Biochemist: The target is a bacterial Nudix hydrolase domain-containing protein: MKVENKINVRVRLVIIHNRKVLVQYRQKGDYYHYIGGHLEYGETIETACIRETKEECGNGVDFDFQKILYIRDFIKPDEDEHSLELFILGSIDKTGKLDGLKDPEHSDGSVWLAWLDIDNLPDNLLPKTLSPKLLRDFNSGFPKEGEYIGEIE

The starting minibinder is: SRRRHLLEKIERLLMKLIQAIEEVIEKGEMTEEDRKEIERLARALRKAVEAWLNGDDEEDLYYAFQ

Backbone model:
Amino acid sequence: MKVENKINVRVRLVIIHNRKVLVQYRQKGDYYHYIGGHLEYGETIETACIRETKEECGNGVDFDFQKILYIRDFIKPDEDEHSLELFILGSIDKTGKLDGLKDPEHSDGSVWLAWLDIDNLPDNLLPKTLSPKLLRDFNSGFPKEGEYIGEIE
Amino acid sequence: SRRRHLLEKIERLLMKLIQAIEEVIEKGEMTEEDRKEIERLARALRKAVEAWLNGDDEEDLYYAFQ
């Protein structure tokens, strides 16, 4: 039986409210990352973003898709990982009570949502090199079309 | 559940490791390249199984080694 290599597509939601970015903290690794996950078979990018918002923020939270910001490669051969990540600008209709909201699939309470100040994003928000770019683009205007930014970390 | 993707990754790694071993057996020798590939797959598989046993999901592996 021949095992096929897999290339994943993932959506990463860029949600900015009152100059704060919604992210997820993973305590075990001491890092933040943009919320999102796999594009599933049969989904459009927009439907994946809507589903991921409901999974991460609550079933009553709706995502308003605005544009594709960035496209990056994430390739870690040692982990058998190859992903295409799409960073999607959008907004949510219910922003309250999300800070510190625990992920129900991590029963030990080690994963939670956070609002981070876009003017002072921490060094452990991954991908690290995206933070200064996001701030610059937020202040001067996001790209008109989705921007391919290569394999960044 | 969101752990499904982690289980799928474990399955792929296991099957890749089995295939790599079967290829060495069929040709009757293990090259340095073969040894490195088997080591890579075994290490990746161990990490994924440990994550599963800890109640983690695939995202815990995805960013773990920056």

Structural biologist: All structures and binding outcomes here are predictions from modeled complexes, not measurements.

Biochemist: The first candidate carries Gln19Asn and Tyr63Glu. Binder Gln19 hydrogen-bonds to the target's Val3 backbone, while binder Tyr63 lies against target Arg12, Tyr31, His33 and Leu126 and bonds to Glu85. Does it retain, exceed or fall short of the starting binding?

Structural biologist: It is predicted to retain it. Asn19 bonds to the target's Met1 backbone and Glu63 touches target Gly29, suggesting the tyrosine is dispensable. The start remains the parent sequence, which changes only when a candidate improves on it.

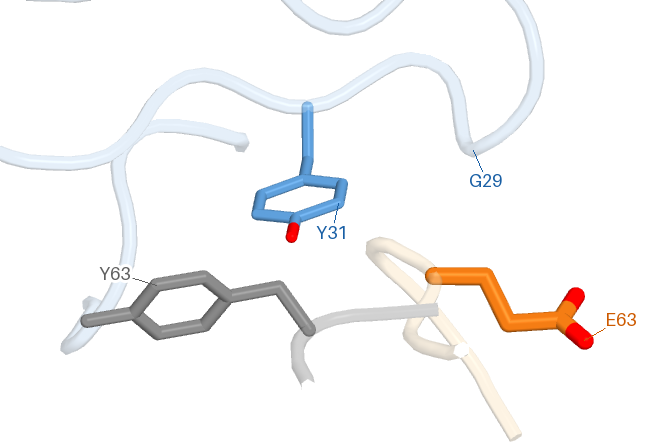
Tyr63Glu near target Gly29 and Tyr31 (blue), with the old side chain (gray) overlaid on the pose of the new (orange). The close-ups each come from a single predicted structure, whose polar contacts are dashed; the text goes by what most predictions agree on, which may be fewer bonds.

Biochemist: Should Gln19Tyr, replacing that same partner of target Val3, bind worse?

Structural biologist: No, it is expected to bind about the same. The ring rests against target Met1, Lys2 and Val3, perhaps offsetting the lost hydrogen bond.

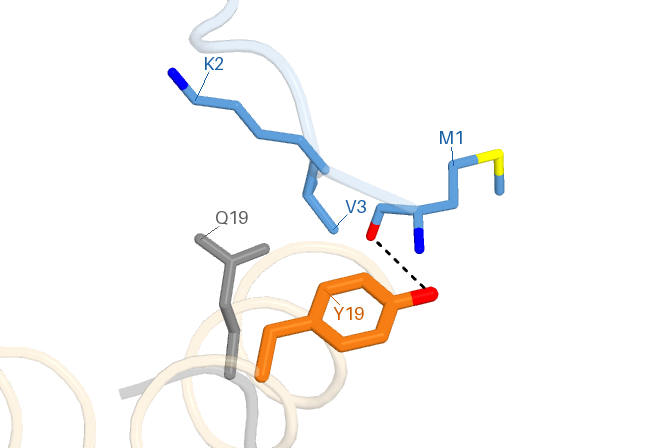
Gln19Tyr beside target Met1, Lys2 and Val3.

Biochemist: Binder Glu59 forms salt bridges with target Arg10 and Arg12, the latter also touched by binder Tyr63. Do Glu59Asn and Tyr63Leu improve binding?

Structural biologist: No, predicted binding stays about level. Asn59 hydrogen-bonds to target Arg12, possibly softening the loss of charge, and Leu63 meets target Gly29.

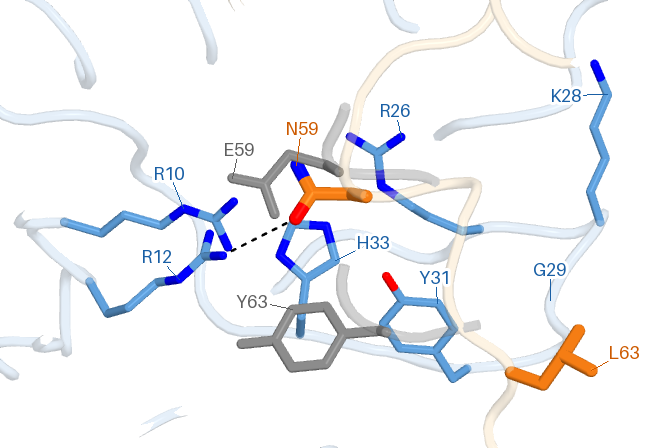
Glu59Asn and Tyr63Leu near target Arg10, Arg12 and Gly29.

Biochemist: Binder Arg2 pairs with target Glu56 and Asp103 but sits near the target's positive Arg26; binder Arg12 touches target Lys6. How would Arg2Lys with Arg12Tyr fare?

Structural biologist: Better, by prediction, so both enter the parent sequence. Lys2 pairs with target Glu52 and Glu56 and bonds to the Gly36 backbone. Tyr12 contacts target Val3 and hydrogen-bonds to Asp80 and the Lys6 backbone. Both first-helix substitutions may relieve charge repulsion, but their contributions cannot be separated.

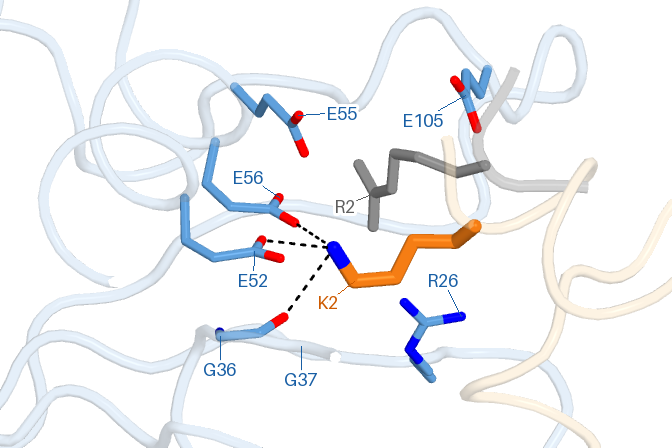
Arg2Lys among target Arg26, Gly36, Glu52 and Glu56.

Biochemist: In the third helix, binder Glu58 engages target Arg10 and His38, close to Glu81. How does Glu58Asp affect the favorability of binding?

Structural biologist: Computed favorability rises, and Asp58 joins the parent sequence. The shorter side chain keeps the salt bridge and hydrogen bond while standing clear of target Glu81, probably easing repulsion.

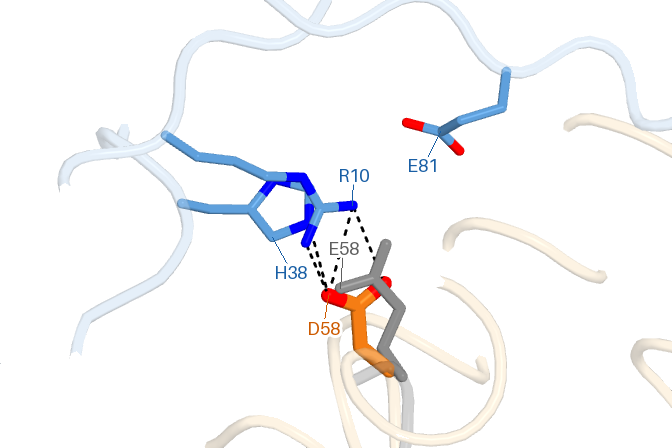
Glu58Asp with target Arg10, His38 and Glu81.

Biochemist: Binder Lys9 bonds to the target's Glu79 and Asp80 backbones and pairs with Glu81; binder Ala44 touches target Glu79. Does Lys9Thr with Ala44Val match, exceed or trail the parent sequence?

Structural biologist: It roughly matches it in the model. Thr9 makes no stable contact, while Val44 still touches target Glu79. A new bond from binder Arg43 to the target's Asp78 backbone may compensate.

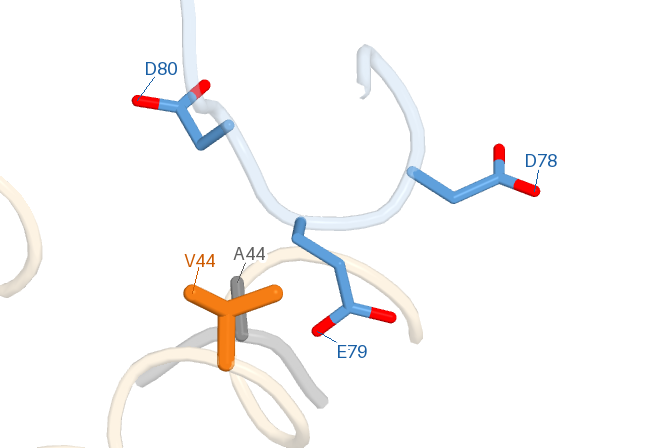
Ala44Val beside target Asp78, Glu79 and Asp80.

Biochemist: Should Lys9Thr alone, taking the lysine from that acidic patch, bind worse?

Structural biologist: Yes, predicted binding is weaker. Threonine only grazes target Lys6, and presumably lacks the reach and charge to hold the patch.

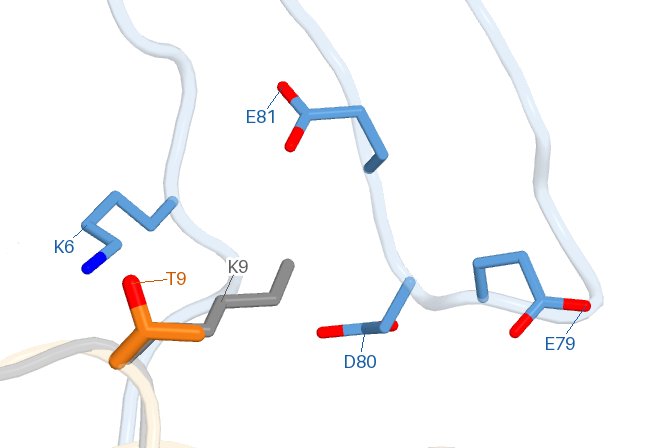
Lys9Thr with target Lys6, Glu79, Asp80 and Glu81.

Biochemist: Binder Gln19 contacts target Lys2 and Val3, binder Asp60 engages target Arg26 and His106, and binder Tyr62 nestles among target Arg10, Phe74, Glu81, Ser83 and Glu85, hydrogen-bonding to the last. Do Gln19Arg, Asp60Glu and Tyr62Gln improve binding?

Structural biologist: No, computed binding is far worse. Arg19 touches target Met1 and Val3 without the backbone bond, and Glu60 keeps its partners. Gln62 bonds to target Arg10 and Glu85 but leaves Glu81 and Ser83. Losing the ring is a plausible cause, though not isolated here.

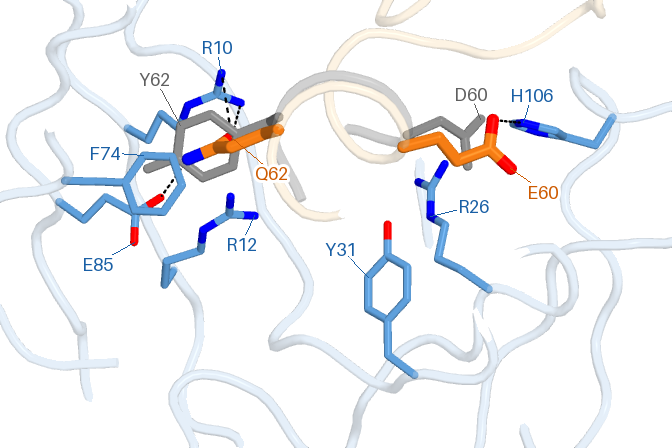
Tyr62Gln and Asp60Glu with target Arg10, Arg26, Phe74, Glu85 and His106.

Biochemist: How would Tyr62Asp alone fare in that pocket?

Structural biologist: Worse than the parent sequence, the model suggests. Aspartate pairs with target Arg10 and touches Phe74, but brings negative charge near Glu81. A salt bridge apparently cannot replace the ring's broad contact and hydrogen bond.

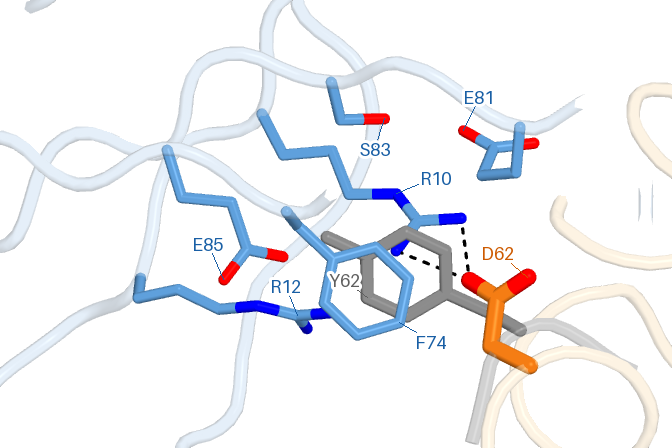
Tyr62Asp among target Arg10, Phe74, Glu81 and Glu85.

Biochemist: What does Ala44Val alone, on the second helix against target Glu79, do to the favorability of binding?

Structural biologist: It is predicted to be essentially unaffected. Valine keeps that contact and binder Arg43 gains target Asp78 and Glu79, but binder Lys9 loses a backbone bond, so the changes may cancel.

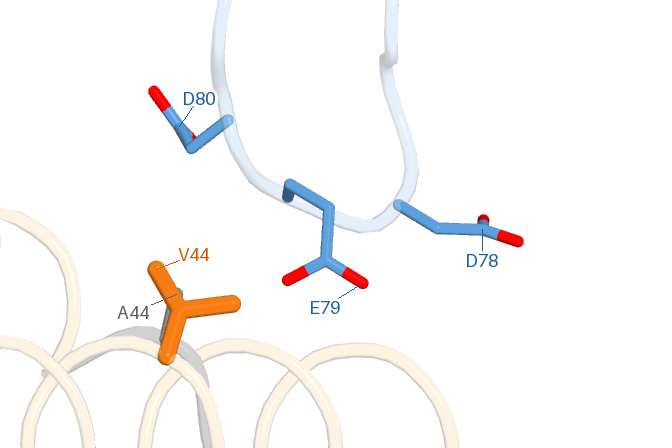
Ala44Val near target Asp78, Glu79 and Asp80.

Biochemist: Binder Lys2 pairs with target Glu52 and Glu56, binder Leu41 brushes target Asp80, and the binder's loop residue Asp57 pairs with target Arg26. Do Lys2Gln, Leu41Tyr and Asp57Leu together retain, exceed or fall short of current binding?

Structural biologist: They fall far short in the prediction. Gln2 only skims target Glu105, Tyr41 meets target Asp80, and Leu57 lies against target Glu105 and His106. The lost salt bridges probably matter, though no single substitution can be blamed.

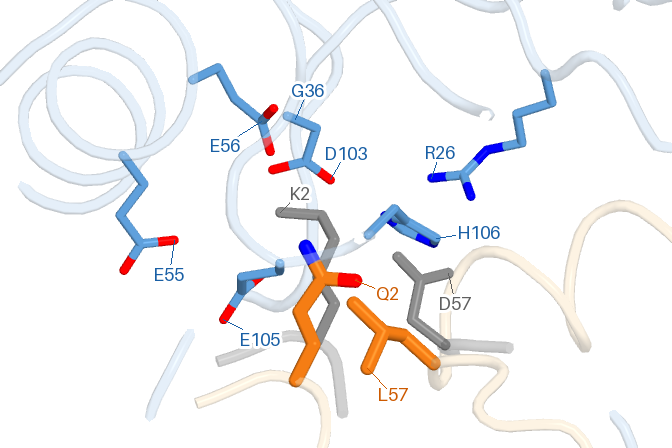
Lys2Gln and Asp57Leu near target Arg26, Glu56, Glu105 and His106.

Biochemist: Binder Tyr12 bonds to target Lys6 and Asp80, and binder Glu59 pairs with target Arg10 and Arg12. Should Tyr12Arg with Glu59Asp bind worse?

Structural biologist: Yes, it is expected to. Asp59 adds a salt bridge to target Arg26, but binder Arg12, now bonded to the target's Glu4 backbone, loses Val3 and Asp80. That loss may outweigh the gain.

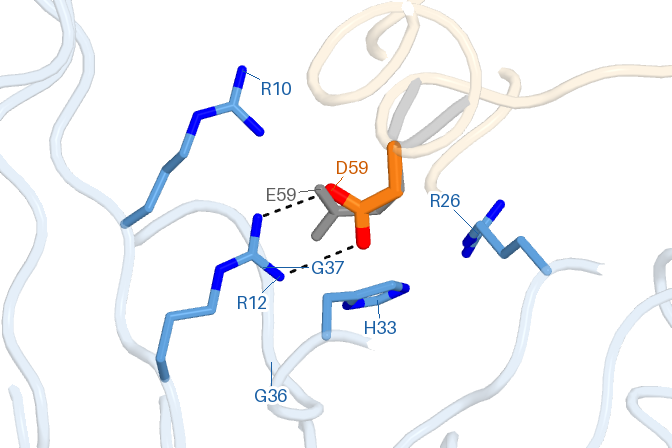
Glu59Asp with target Arg10, Arg12, Arg26 and His33.

Biochemist: Binder Ala44 touches target Glu79, and binder Asp56 pairs with target Lys28. Do Ala44Thr and Asp56Glu help?

Structural biologist: No, modeled binding stays about the same. Glu56 keeps the salt bridge and Thr44 bonds to the target's Asp78 backbone, perhaps offset by binder Tyr12 losing target Asp80.

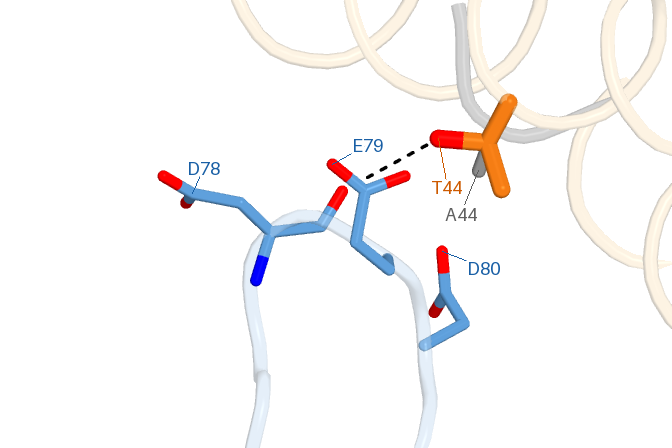
Ala44Thr beside target Asp78, Glu79 and Asp80.

Biochemist: Binder Phe65 rests against target Phe74, Lys76, Glu79 and Glu81. How would Phe65Met fare alongside Ala44Arg and Asp57Gly, which replace partners of target Glu79 and Arg26?

Structural biologist: Worse, by prediction. Arg44 pairs with target Glu79 and Asp80, but Gly57 forfeits its salt bridge, Met65 loses target Lys76, and binder Tyr12 leaves target Lys6. Glycine may also loosen the loop.

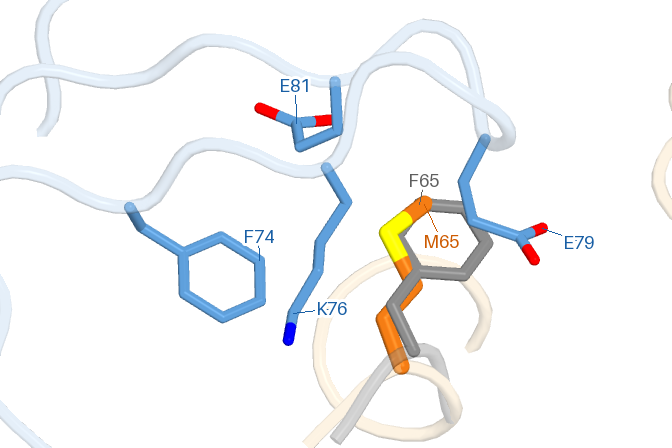
Phe65Met with target Phe74, Lys76, Glu79 and Glu81.

Biochemist: How does Phe65Met alone, on that same surface, affect the favorability of binding?

Structural biologist: Computed favorability hardly changes. Methionine keeps the same partners, so a flexible hydrophobic side chain seems sufficient. That points to the other substitutions, or the combination, in the previous decline.

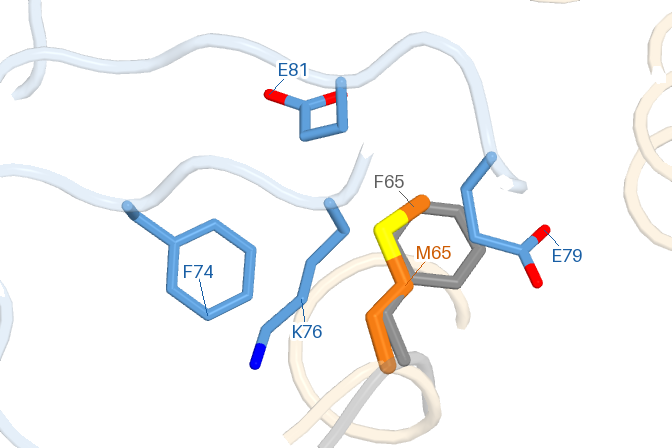
Phe65Met beside target Phe74, Lys76, Glu79 and Glu81.

Biochemist: Binder Met30, in a loop, and Ala51, in the second helix, have no lasting target contacts. Does combining Met30Glu and Ala51Phe with Phe65Met match, exceed or trail the parent sequence?

Structural biologist: It is predicted to exceed it, and all three are carried forward. Glu30 and Phe51 make no lasting contacts either, and Met65 keeps its partners. Binder Lys2 gains a salt bridge to target Glu55, but the contacts do not clearly explain the improvement.

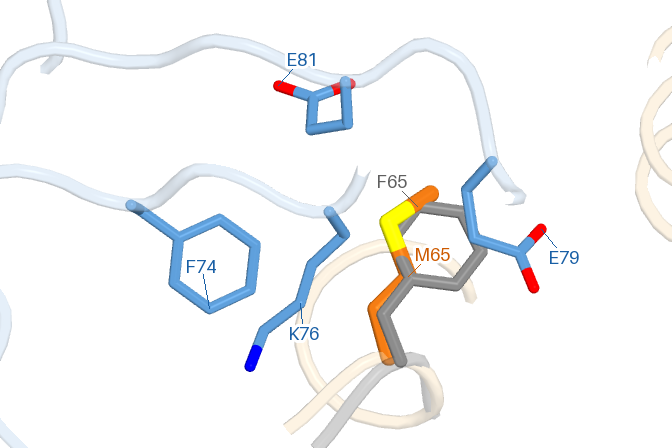
Phe65Met against target Phe74, Lys76, Glu79 and Glu81.

Biochemist: Binder Lys2 now pairs with target Glu52, Glu55 and Glu56, binder Asn54 grazes target Lys28, and binder Tyr62 reaches target Ser83 and Glu85 in its pocket. Should Lys2Leu, Asn54Asp and Tyr62Leu bind worse?

Structural biologist: Yes, far worse in the model. Asp54 makes a backbone hydrogen bond with target Lys28, but Leu2 has no stable contact and Leu62 loses target Ser83 and Glu85. Leucine offers neither charge nor hydroxyl, so either loss could contribute.

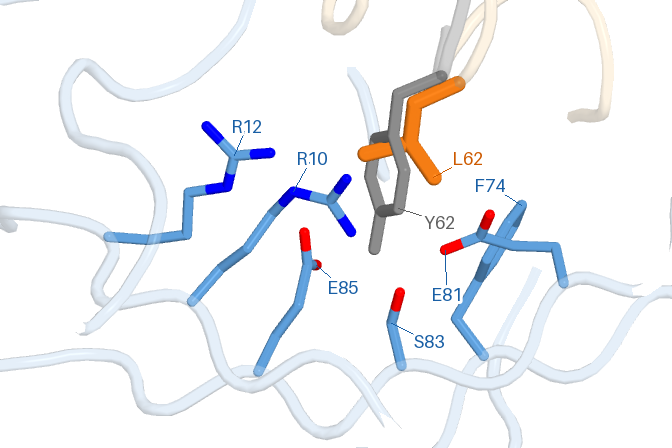
Tyr62Leu among target Arg10, Phe74, Ser83 and Glu85.

Biochemist: Which design is best overall?

Structural biologist: The one carrying Arg2Lys, Arg12Tyr, Met30Glu, Ala51Phe, Glu58Asp and Phe65Met, with a confidently modeled interface and far better predicted binding than the start: SKRRHLLEKIEYLLMKLIQAIEEVIEKGEETEEDRKEIERLARALRKAVEFWLNGDDDEDLYYAMQ

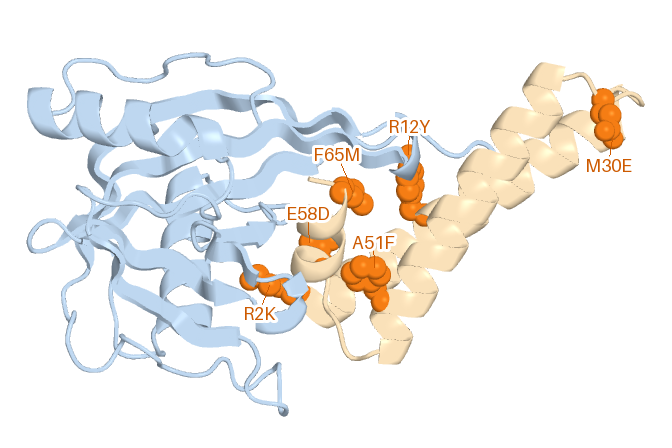
The final complex, with target pale blue, binder pale orange and substituted side chains as orange spheres.

Biochemist: What does this target want from a binder?

Structural biologist: The predictions favor matching charges patch by patch. On the binder's first helix, that means Lys2 facing target Glu52, Glu55 and Glu56, and Lys9 reaching target Glu79 through Glu81, with binder Tyr12 spanning target Lys6 and Asp80. They favor acidic residues at binder positions 57 to 60, facing target Arg10, Arg12 and Arg26, with a short aspartate at 58. Binder position 62 does best with tyrosine, offering both a ring and a hydroxyl.

Binder positions 19, 44, 63 and 65 appear more tolerant. The predictions disfavor replacing Tyr62 with smaller side chains, putting an acid near target Glu81, and generally removing the charges at binder positions 2, 9 and 57, although the evidence for 2 and 57 comes only from combined substitutions.